# Nanobody design review: a Micrococcales NIPSNAP family protein

Target, a NIPSNAP family protein from Micrococcales: MTFELRTYRSTPGRIDSLLARFRDHTDAIFATHGMVSLGYWVSDSDADTLIYVLRHDGDPALNWAAFQADPAWQAAKATSIEGGEIVADIQSIMMSPTDFSRAM

Starting nanobody, numbered sequentially along the chain: EVQLVESGGGLVQAGGSLRLSCAASGSISSDNTQRWYRQAPGKQRELVASIKSGGRKEYVDSVKGRFTISRDNAENTLYLQMNSLKPEDTAVYYCWDESSKLEGGWYWGQGTQVTVSS

The predicted pose of the binder on its target:
Amino acid sequence: MTFELRTYRSTPGRIDSLLARFRDHTDAIFATHGMVSLGYWVSDSDADTLIYVLRHDGDPALNWAAFQADPAWQAAKATSIEGGEIVADIQSIMMSPTDFSRAM
Amino acid sequence: EVQLVESGGGLVQAGGSLRLSCAASGSISSDNTQRWYRQAPGKQRELVASIKSGGRKEYVDSVKGRFTISRDNAENTLYLQMNSLKPEDTAVYYCWDESSKLEGGWYWGQGTQVTVSS
């Protein structure tokens, strides 16, 4: 299993649109591609920053490729950006578990 | 926009050899992992070989001893030497670079076709 920490900076003022896309579309679509969310958080110090952690069942590069090709995701993204981009920046860190983590 | 371009594929008899190349428009860095994947008709894309930061190489069992991954950082090029080819190796081959990220994943080029006839 491989884990991925993702940090999104929304376009200013668009955090609610970003959260809605995850809540209504993205999270469910992840689950169909071996990508299981462990949590979603908004930074207390920066309300435009969304942070989440994914567990990848299988190869993350292949999981993301399948996710990007999914028509449901393509439609959800296209709809979310009709009024302009909602994501300004994305950071990604691939992570391996230690032997002292609680069960995930 | 294209950031990775695979080449060197072709038609070859079983037992033959091919060398694939992957040209990057950016830098191939020894600080990152590079990989080769392949996709046979009607099948899912699969990992073939990795070269990690520091140069450690890993292979799937079906190609161990036959395939060799290497990189030339000065030329921004990743290679896959394929020897003792089998019909089962027929696939489109794709290179992958850890630093070539997109929103929601990594960049994938068009790949290069390898066809091994018996």

All structures here are modeled, so every binding effect is a prediction rather than a measurement.

## Round 1

The starting design, the first reference, receives p.Leu102Ile and p.Gly104Asp in CDR3. Leu102 has no stable contact, while the Gly104 backbone hydrogen-bonds to target Gln68.

The pair is expected to help and becomes the reference. Ile102 only grazes the target. Asp104 rests against target Phe67, Gln68 and Trp73, hydrogen-bonds to Trp73 and forms a salt bridge with Lys77, making it the likelier contributor.

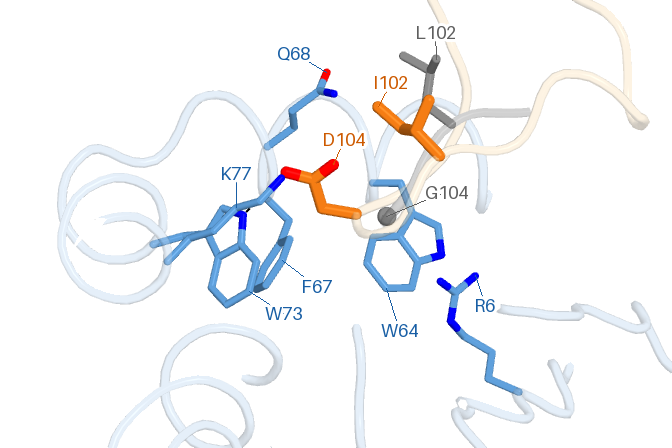
Substitutions p.Gly104Asp and p.Leu102Ile near target Arg6, Gln68, Trp73 and Lys77, with old side chains gray, new ones orange and target residues blue. These views use one predicted model apiece and draw its polar contacts as dashes; the text follows the consensus of the predictions, so the two can differ.

## Round 2

In CDR3, p.Lys101Tyr replaces a lysine that lies against target Ile90 and Ser92 and hydrogen-bonds to the Ser92 backbone.

This is predicted to strengthen binding greatly and is carried forward. Tyr101 loses that bond but covers the target strand from Ile90 through Ser92. The binder backbone gains hydrogen bonds to target Arg6 at 102 and 105 and to Gln68 at 104, while losing its Arg6 bond at 103. The broad, uncharged ring probably seats the loop better.

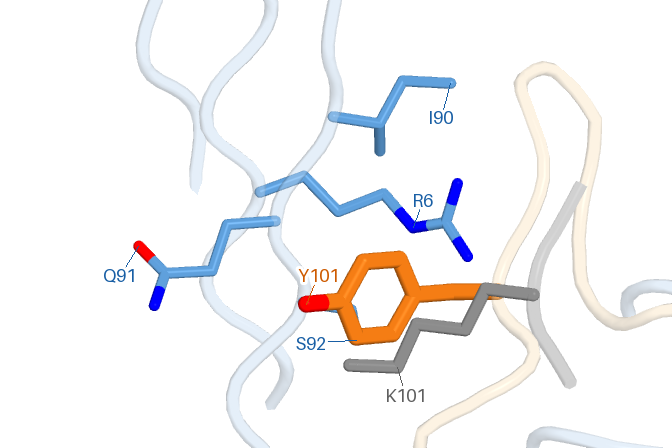
Substitution p.Lys101Tyr beside target Arg6, Ile90, Gln91 and Ser92.

## Round 3

Here p.Arg35Ser in CDR1 accompanies p.Glu103Gly in CDR3. Arg35 forms a salt bridge with target Asp59. Glu103 pairs with target Arg21 and Lys77, touches Val87, sits near the like-charged Glu85 and bonds to Tyr8 through its backbone.

The variant ranks far lower, and the reference stands. No reliable complex emerges. Both substitutions remove charge pairs, so either could be responsible.

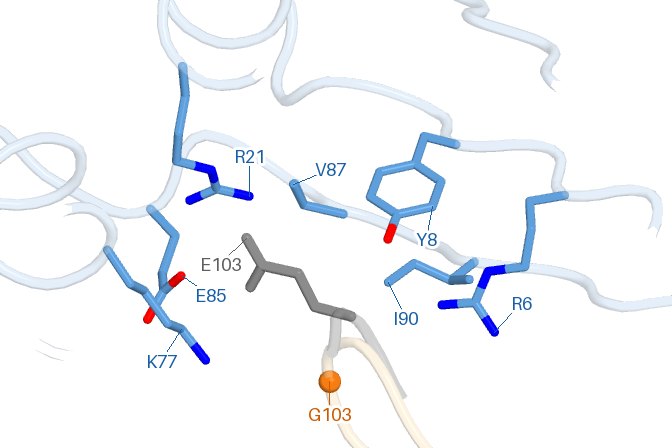
Substitution p.Glu103Gly with target Tyr8, Arg21, Lys77, Glu85 and Val87.

## Round 4

Substitutions p.Ser30Asn in CDR1 and p.Ser99Gly in CDR3 replace serines with no lasting target contact.

The predicted effect is about neutral, and neither is kept. The new residues also stay clear of the target, which probably explains this, although binder Glu103 now touches target Ile90.

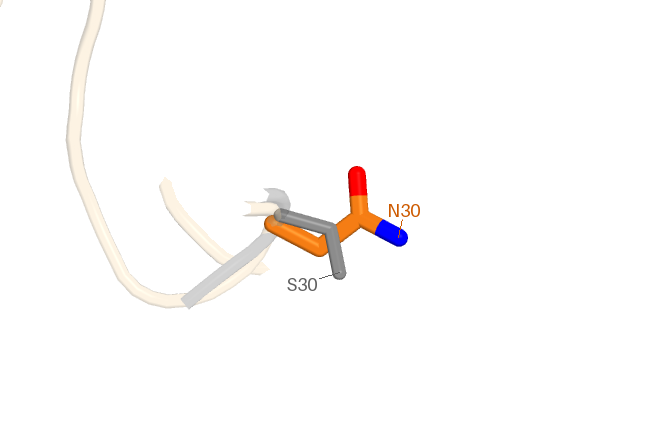
Substitution p.Ser30Asn, with no target residue near enough to draw.

## Round 5

This round combines p.Asp104Pro and p.Trp106Phe in CDR3. Asp104 engages target Gln68, Trp73 and Lys77. Trp106 spans target Glu4, Pro60, Ala61, Trp64 and Met94, with a backbone bond to Gln68.

The pair is expected to hurt badly and is dropped. Pro104 fits against the target's aromatic residues but lacks the Trp73 bond and Lys77 salt bridge. Phe106 no longer reaches Glu4 or Pro60, and binder Tyr101 slips off target Ile90 and Gln91. Lost polar pairing and reduced coverage may both matter.

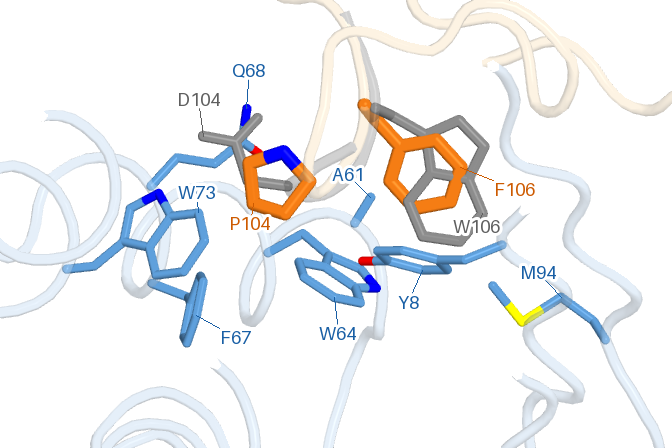
Substitutions p.Asp104Pro and p.Trp106Phe among target Trp64, Phe67, Gln68, Trp73 and Met94.

## Round 6

Now p.Trp106Phe is paired with p.Tyr101Leu. Tyr101 covers target Ile90 through Ser92, and Trp106 stretches between target Glu4, Pro60, Trp64 and Met94.

The design ranks lower and is set aside. Leu101 keeps the same neighbors, Phe106 again misses Glu4 and Pro60, and binder Gly105 loses its bond to target Arg6. The smaller side chains plausibly fill the site less well.

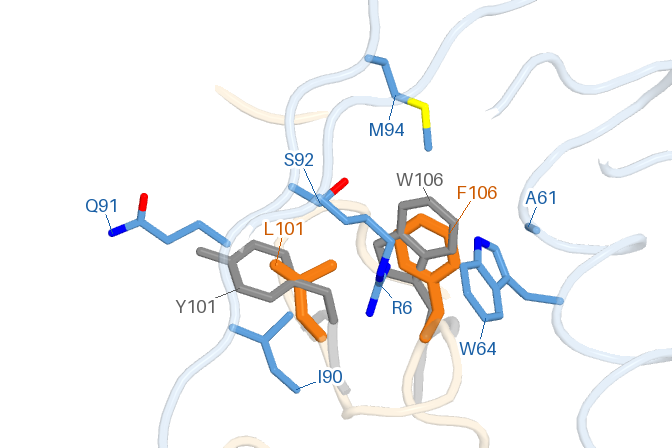
Substitutions p.Trp106Phe and p.Tyr101Leu near target Trp64, Ile90, Ser92 and Met94.

## Round 7

The substitutions are p.Arg35Asn, p.Lys57Thr and p.Trp106Tyr. Arg35 pairs with target Asp59, Lys57 in CDR2 has no stable contact, and Trp106 lies against target Trp64, Met94 and their neighbors.

The predicted effect is positive, and all three enter the reference. Asn35 and Thr57 make no lasting contact. Tyr106 stays against Trp64 and Met94 and hydrogen-bonds to target Glu4 and Ser92, while binder Glu98 also reaches Met94. Tyrosine's hydroxyl, absent from phenylalanine, is the likeliest benefit, though it is not isolated. The Asp59 salt bridge appears dispensable, which points toward Glu103 in round 3.

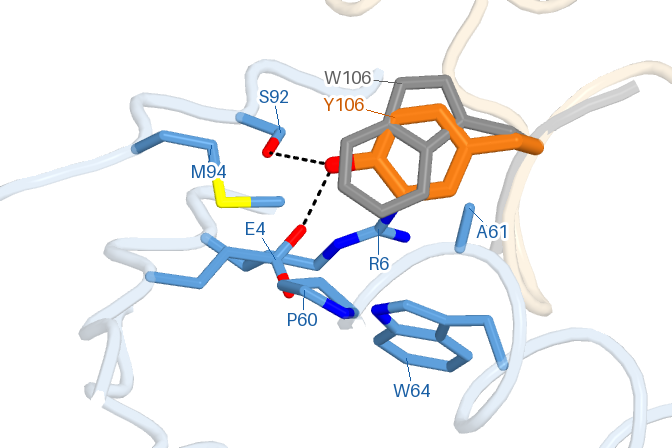
Substitution p.Trp106Tyr with target Glu4, Trp64, Ser92 and Met94.

## Round 8

Alone, p.Tyr106Pro replaces the residue that bonds to target Glu4 and Ser92 and touches Trp64 and Met94.

Binding is predicted to weaken sharply, so Tyr106 stays. Pro106 touches Trp64 and bonds to target Gln68 through its backbone, but loses Glu4, Ser92 and Met94. Proline is probably too short for this site and may also distort the loop.

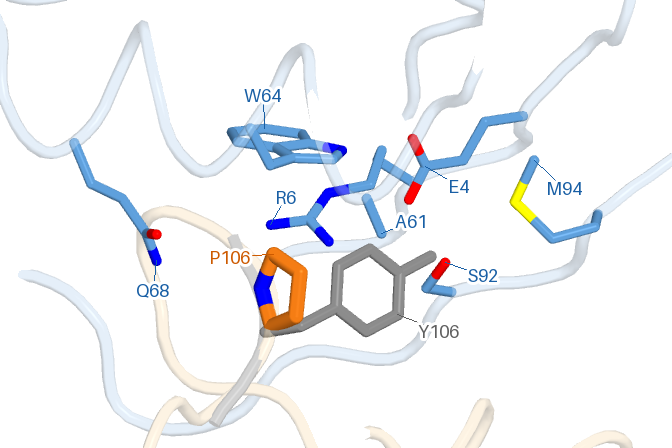
Substitution p.Tyr106Pro near target Glu4, Trp64, Gln68, Ser92 and Met94.

## Round 9

This variant carries p.Gln34Met, p.Tyr101Lys and p.Ile102Gly. Gln34 in CDR1 has no stable contact, Tyr101 covers target Ile90 through Ser92, and the Ile102 backbone bonds to target Arg6.

The predicted effect is strongly negative, and nothing is kept. Met34 stays off the target and Gly102 keeps its bond, but Lys101 misses Ile90 and binder Gly105 releases Arg6. Reversing round 2 probably accounts for much of the loss.

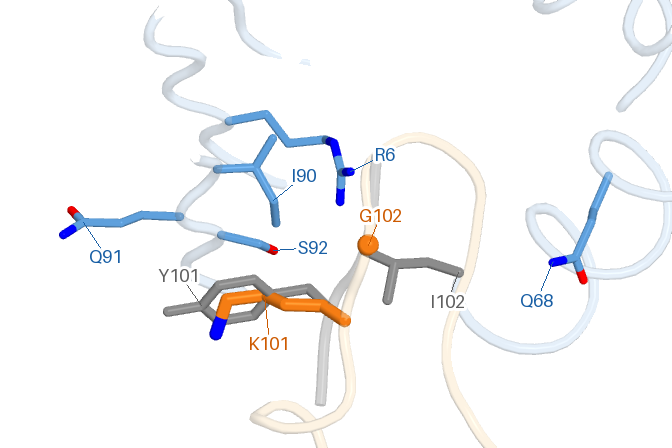
Substitutions p.Tyr101Lys and p.Ile102Gly beside target Arg6, Ile90, Gln91 and Ser92.

## Round 10

CDR3 receives p.Glu98Lys, p.Gly105Ser and p.Tyr106Arg. Glu98 touches target Met94, the Gly105 backbone bonds to target Arg6, and Tyr106 links target Glu4 and Ser92.

This combination ranks far below the reference, which stands. The model cannot place it with confidence. Added positive charge near Arg6, crowding at 105 and the missing ring are all possible causes.

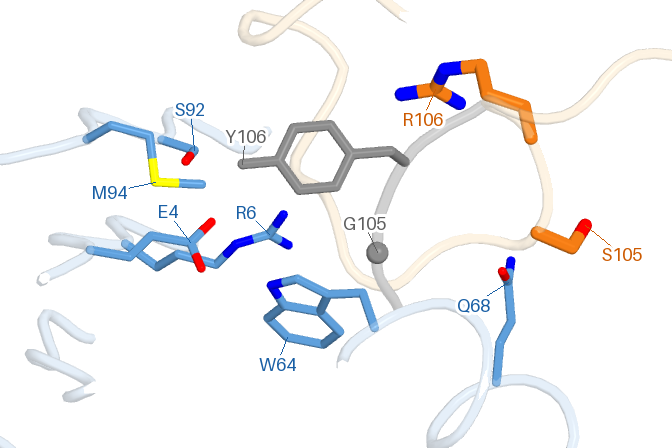
Substitutions p.Tyr106Arg and p.Gly105Ser, overlaid on the earlier design's pose, near target Glu4, Arg6, Trp64 and Ser92.

## Round 11

The single substitution p.Asp104Leu replaces the carboxylate that bonds to target Trp73 and pairs with Lys77.

It is expected to hurt severely, and Asp104 remains. Leu104 nestles against target Trp64, Phe67 and Trp73 but loses both polar interactions. Despite its aromatic surroundings, this position seems to need acidic pairing more than hydrophobic bulk.

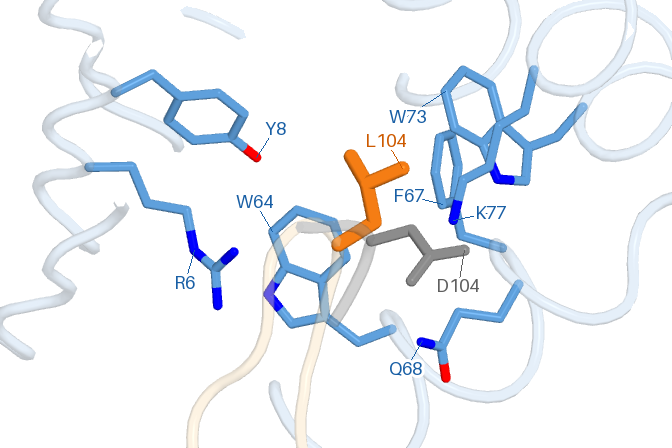
Substitution p.Asp104Leu among target Trp64, Phe67, Gln68, Trp73 and Lys77.

## Round 12

Here p.Tyr101His joins p.Glu103Arg. Tyr101 lies along target Ile90 through Ser92, and Glu103 pairs with target Arg21, close to Glu85.

The pair is predicted to weaken binding greatly and is discarded. Its placement is uncertain. Arginine might complement Glu85 but would repel Arg21, and histidine offers a smaller ring.

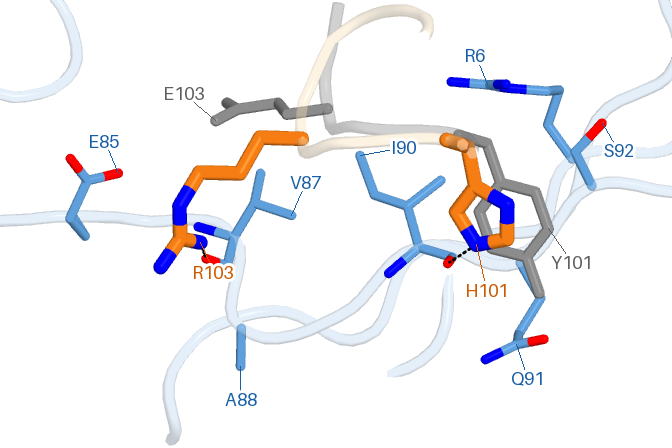
Substitutions p.Glu103Arg and p.Tyr101His near target Glu85, Val87, Ile90 and Ser92.

## Round 13

This round tests p.Tyr101Gln, p.Glu103Tyr and p.Tyr106Met. The original residues engage the target's Ile90 strand, Arg21, and the Glu4 and Trp64 site, respectively.

The variant ranks much lower and is not retained. It has no dependable docked structure, plausibly because several anchors disappear together.

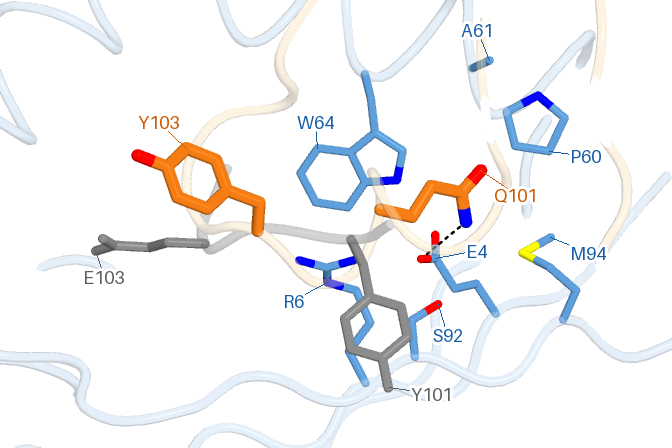
Substitutions p.Tyr101Gln and p.Glu103Tyr, with target Glu4, Arg6, Trp64 and Ser92 drawn.

## Round 14

Substitutions p.Glu103Tyr and p.Asp104Gly replace the acids paired with target Arg21 and Lys77, respectively.

A large negative effect is predicted, leaving the reference unchanged. The binding mode is unresolved. Without either carboxylate, the loop probably no longer complements these basic residues.

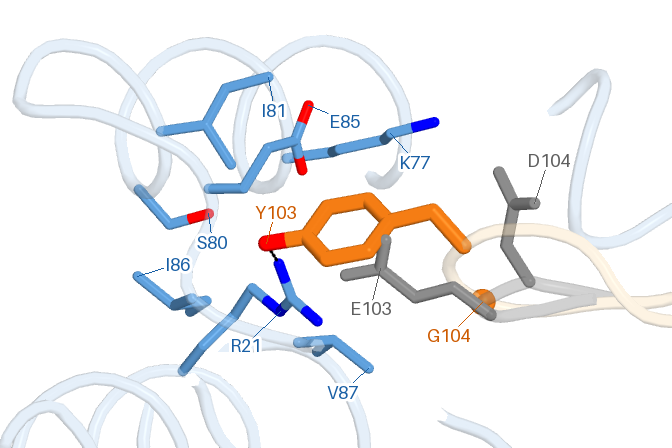
Substitutions p.Glu103Tyr and p.Asp104Gly near target Arg21, Lys77, Glu85 and Val87.

## Round 15

Here p.Ile102Gly accompanies p.Tyr106Trp. The Ile102 backbone bonds to target Arg6, and Tyr106 bonds to target Glu4 and Ser92.

Together they are expected to hurt greatly and are dropped. Gly102 keeps its bond. Trp106 touches target Pro60, Ala61, Trp64 and Met94 but lacks tyrosine's hydrogen bonds, and binder Gly105 releases Arg6. Since earlier references accommodate tryptophan, extra flexibility from glycine may contribute too.

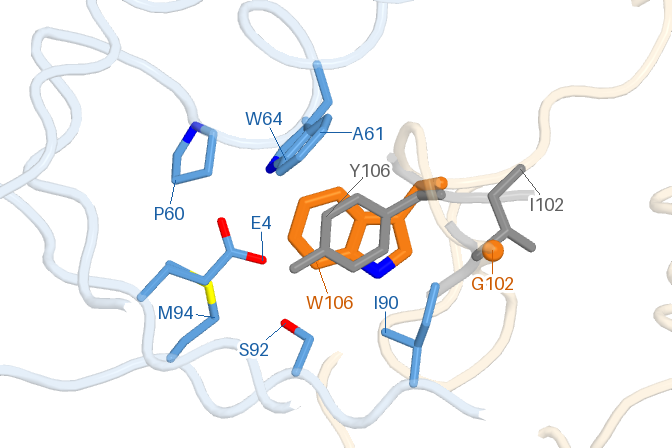
Substitutions p.Tyr106Trp and p.Ile102Gly near target Glu4, Trp64, Ser92 and Met94.

## Round 16

The variant combines p.Tyr101His, p.Asp104Pro and p.Tyr106Arg. Tyr101 covers the target's Ile90 strand, Asp104 holds target Trp73 and Lys77, and Tyr106 bonds to target Glu4 and Ser92.

It ranks far lower, and the reference holds. No trustworthy complex is obtained, so the cause cannot be assigned, though each substitution appears in another low-ranking variant.

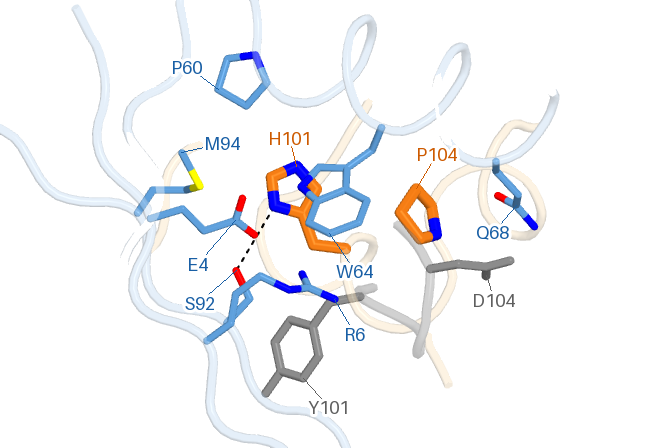
Substitutions p.Tyr101His and p.Asp104Pro with target Arg6, Trp64, Gln68 and Ser92.

## Round 17

Substitutions p.Ile102Leu and p.Gly105Asn replace residues whose backbones bond to target Arg6.

Predicted binding is much weaker, and neither is kept. The pose shifts: Leu102 moves onto target Gln91 and Ser92, Asn105 only brushes target Gln68, and binder Tyr101 leaves target Ile90 for Pro60 and Ala61. A side chain at 105 may disrupt the loop's shape, though the substitutions are not separated.

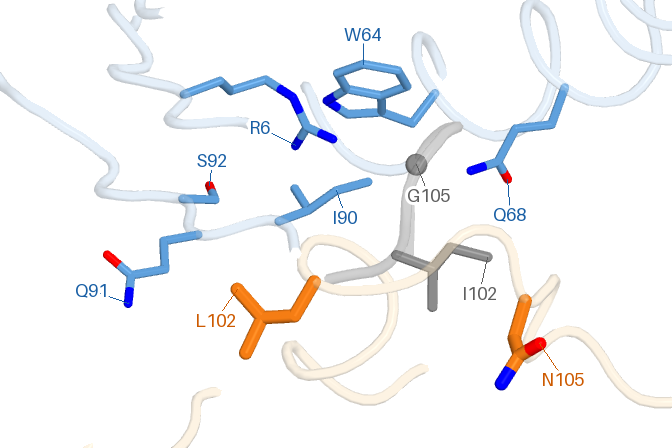
Substitutions p.Ile102Leu and p.Gly105Asn near target Arg6, Gln68, Gln91 and Ser92.

## What the predictions favor

The best design is the round 7 reference, which ranks far above the start and has a confidently modeled interface. It carries p.Arg35Asn, p.Lys57Thr, p.Lys101Tyr, p.Leu102Ile, p.Gly104Asp and p.Trp106Tyr.

Final sequence: EVQLVESGGGLVQAGGSLRLSCAASGSISSDNTQNWYRQAPGKQRELVASIKSGGRTEYVDSVKGRFTISRDNAENTLYLQMNSLKPEDTAVYYCWDESSYIEDGYYWGQGTQVTVSS

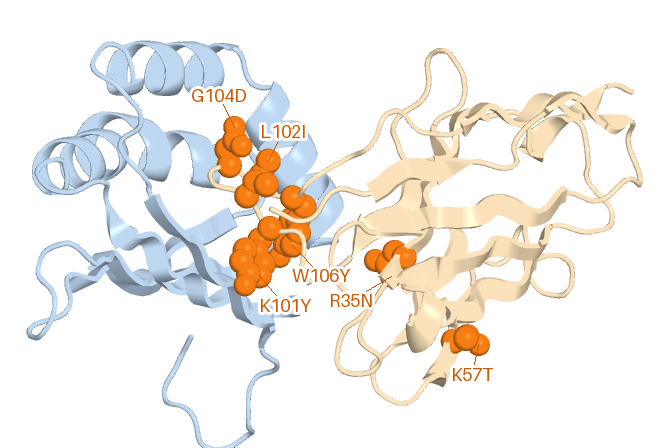
The whole final complex, with the target pale blue, the binder pale orange and side chains differing from the start as orange spheres.

The predictions favor a CDR3 with tyrosines flanking an acidic pair. Binder Tyr101 covers the target's Ile90 strand, while Tyr106 lies against target Trp64 and Met94 and bonds to Glu4 and Ser92. Binder Asp104 pairs with target Lys77 and Trp73, and Glu103 with Arg21. The backbones of Ile102 and Gly105 hold target Arg6. Single substitutions support the choices at 101, 104 and 106, whereas evidence for 102, 103 and 105 comes only from combinations.

Binder Tyr37, Arg45, Trp96 and Trp108, never varied, cover target Asp59, Ala61, Leu62 and Ala65, and the salt bridge from position 35 appears optional. The models argue against removing either acid, adding positive charge to the loop, shrinking either tyrosine, placing glycine at 102 or enlarging Gly105.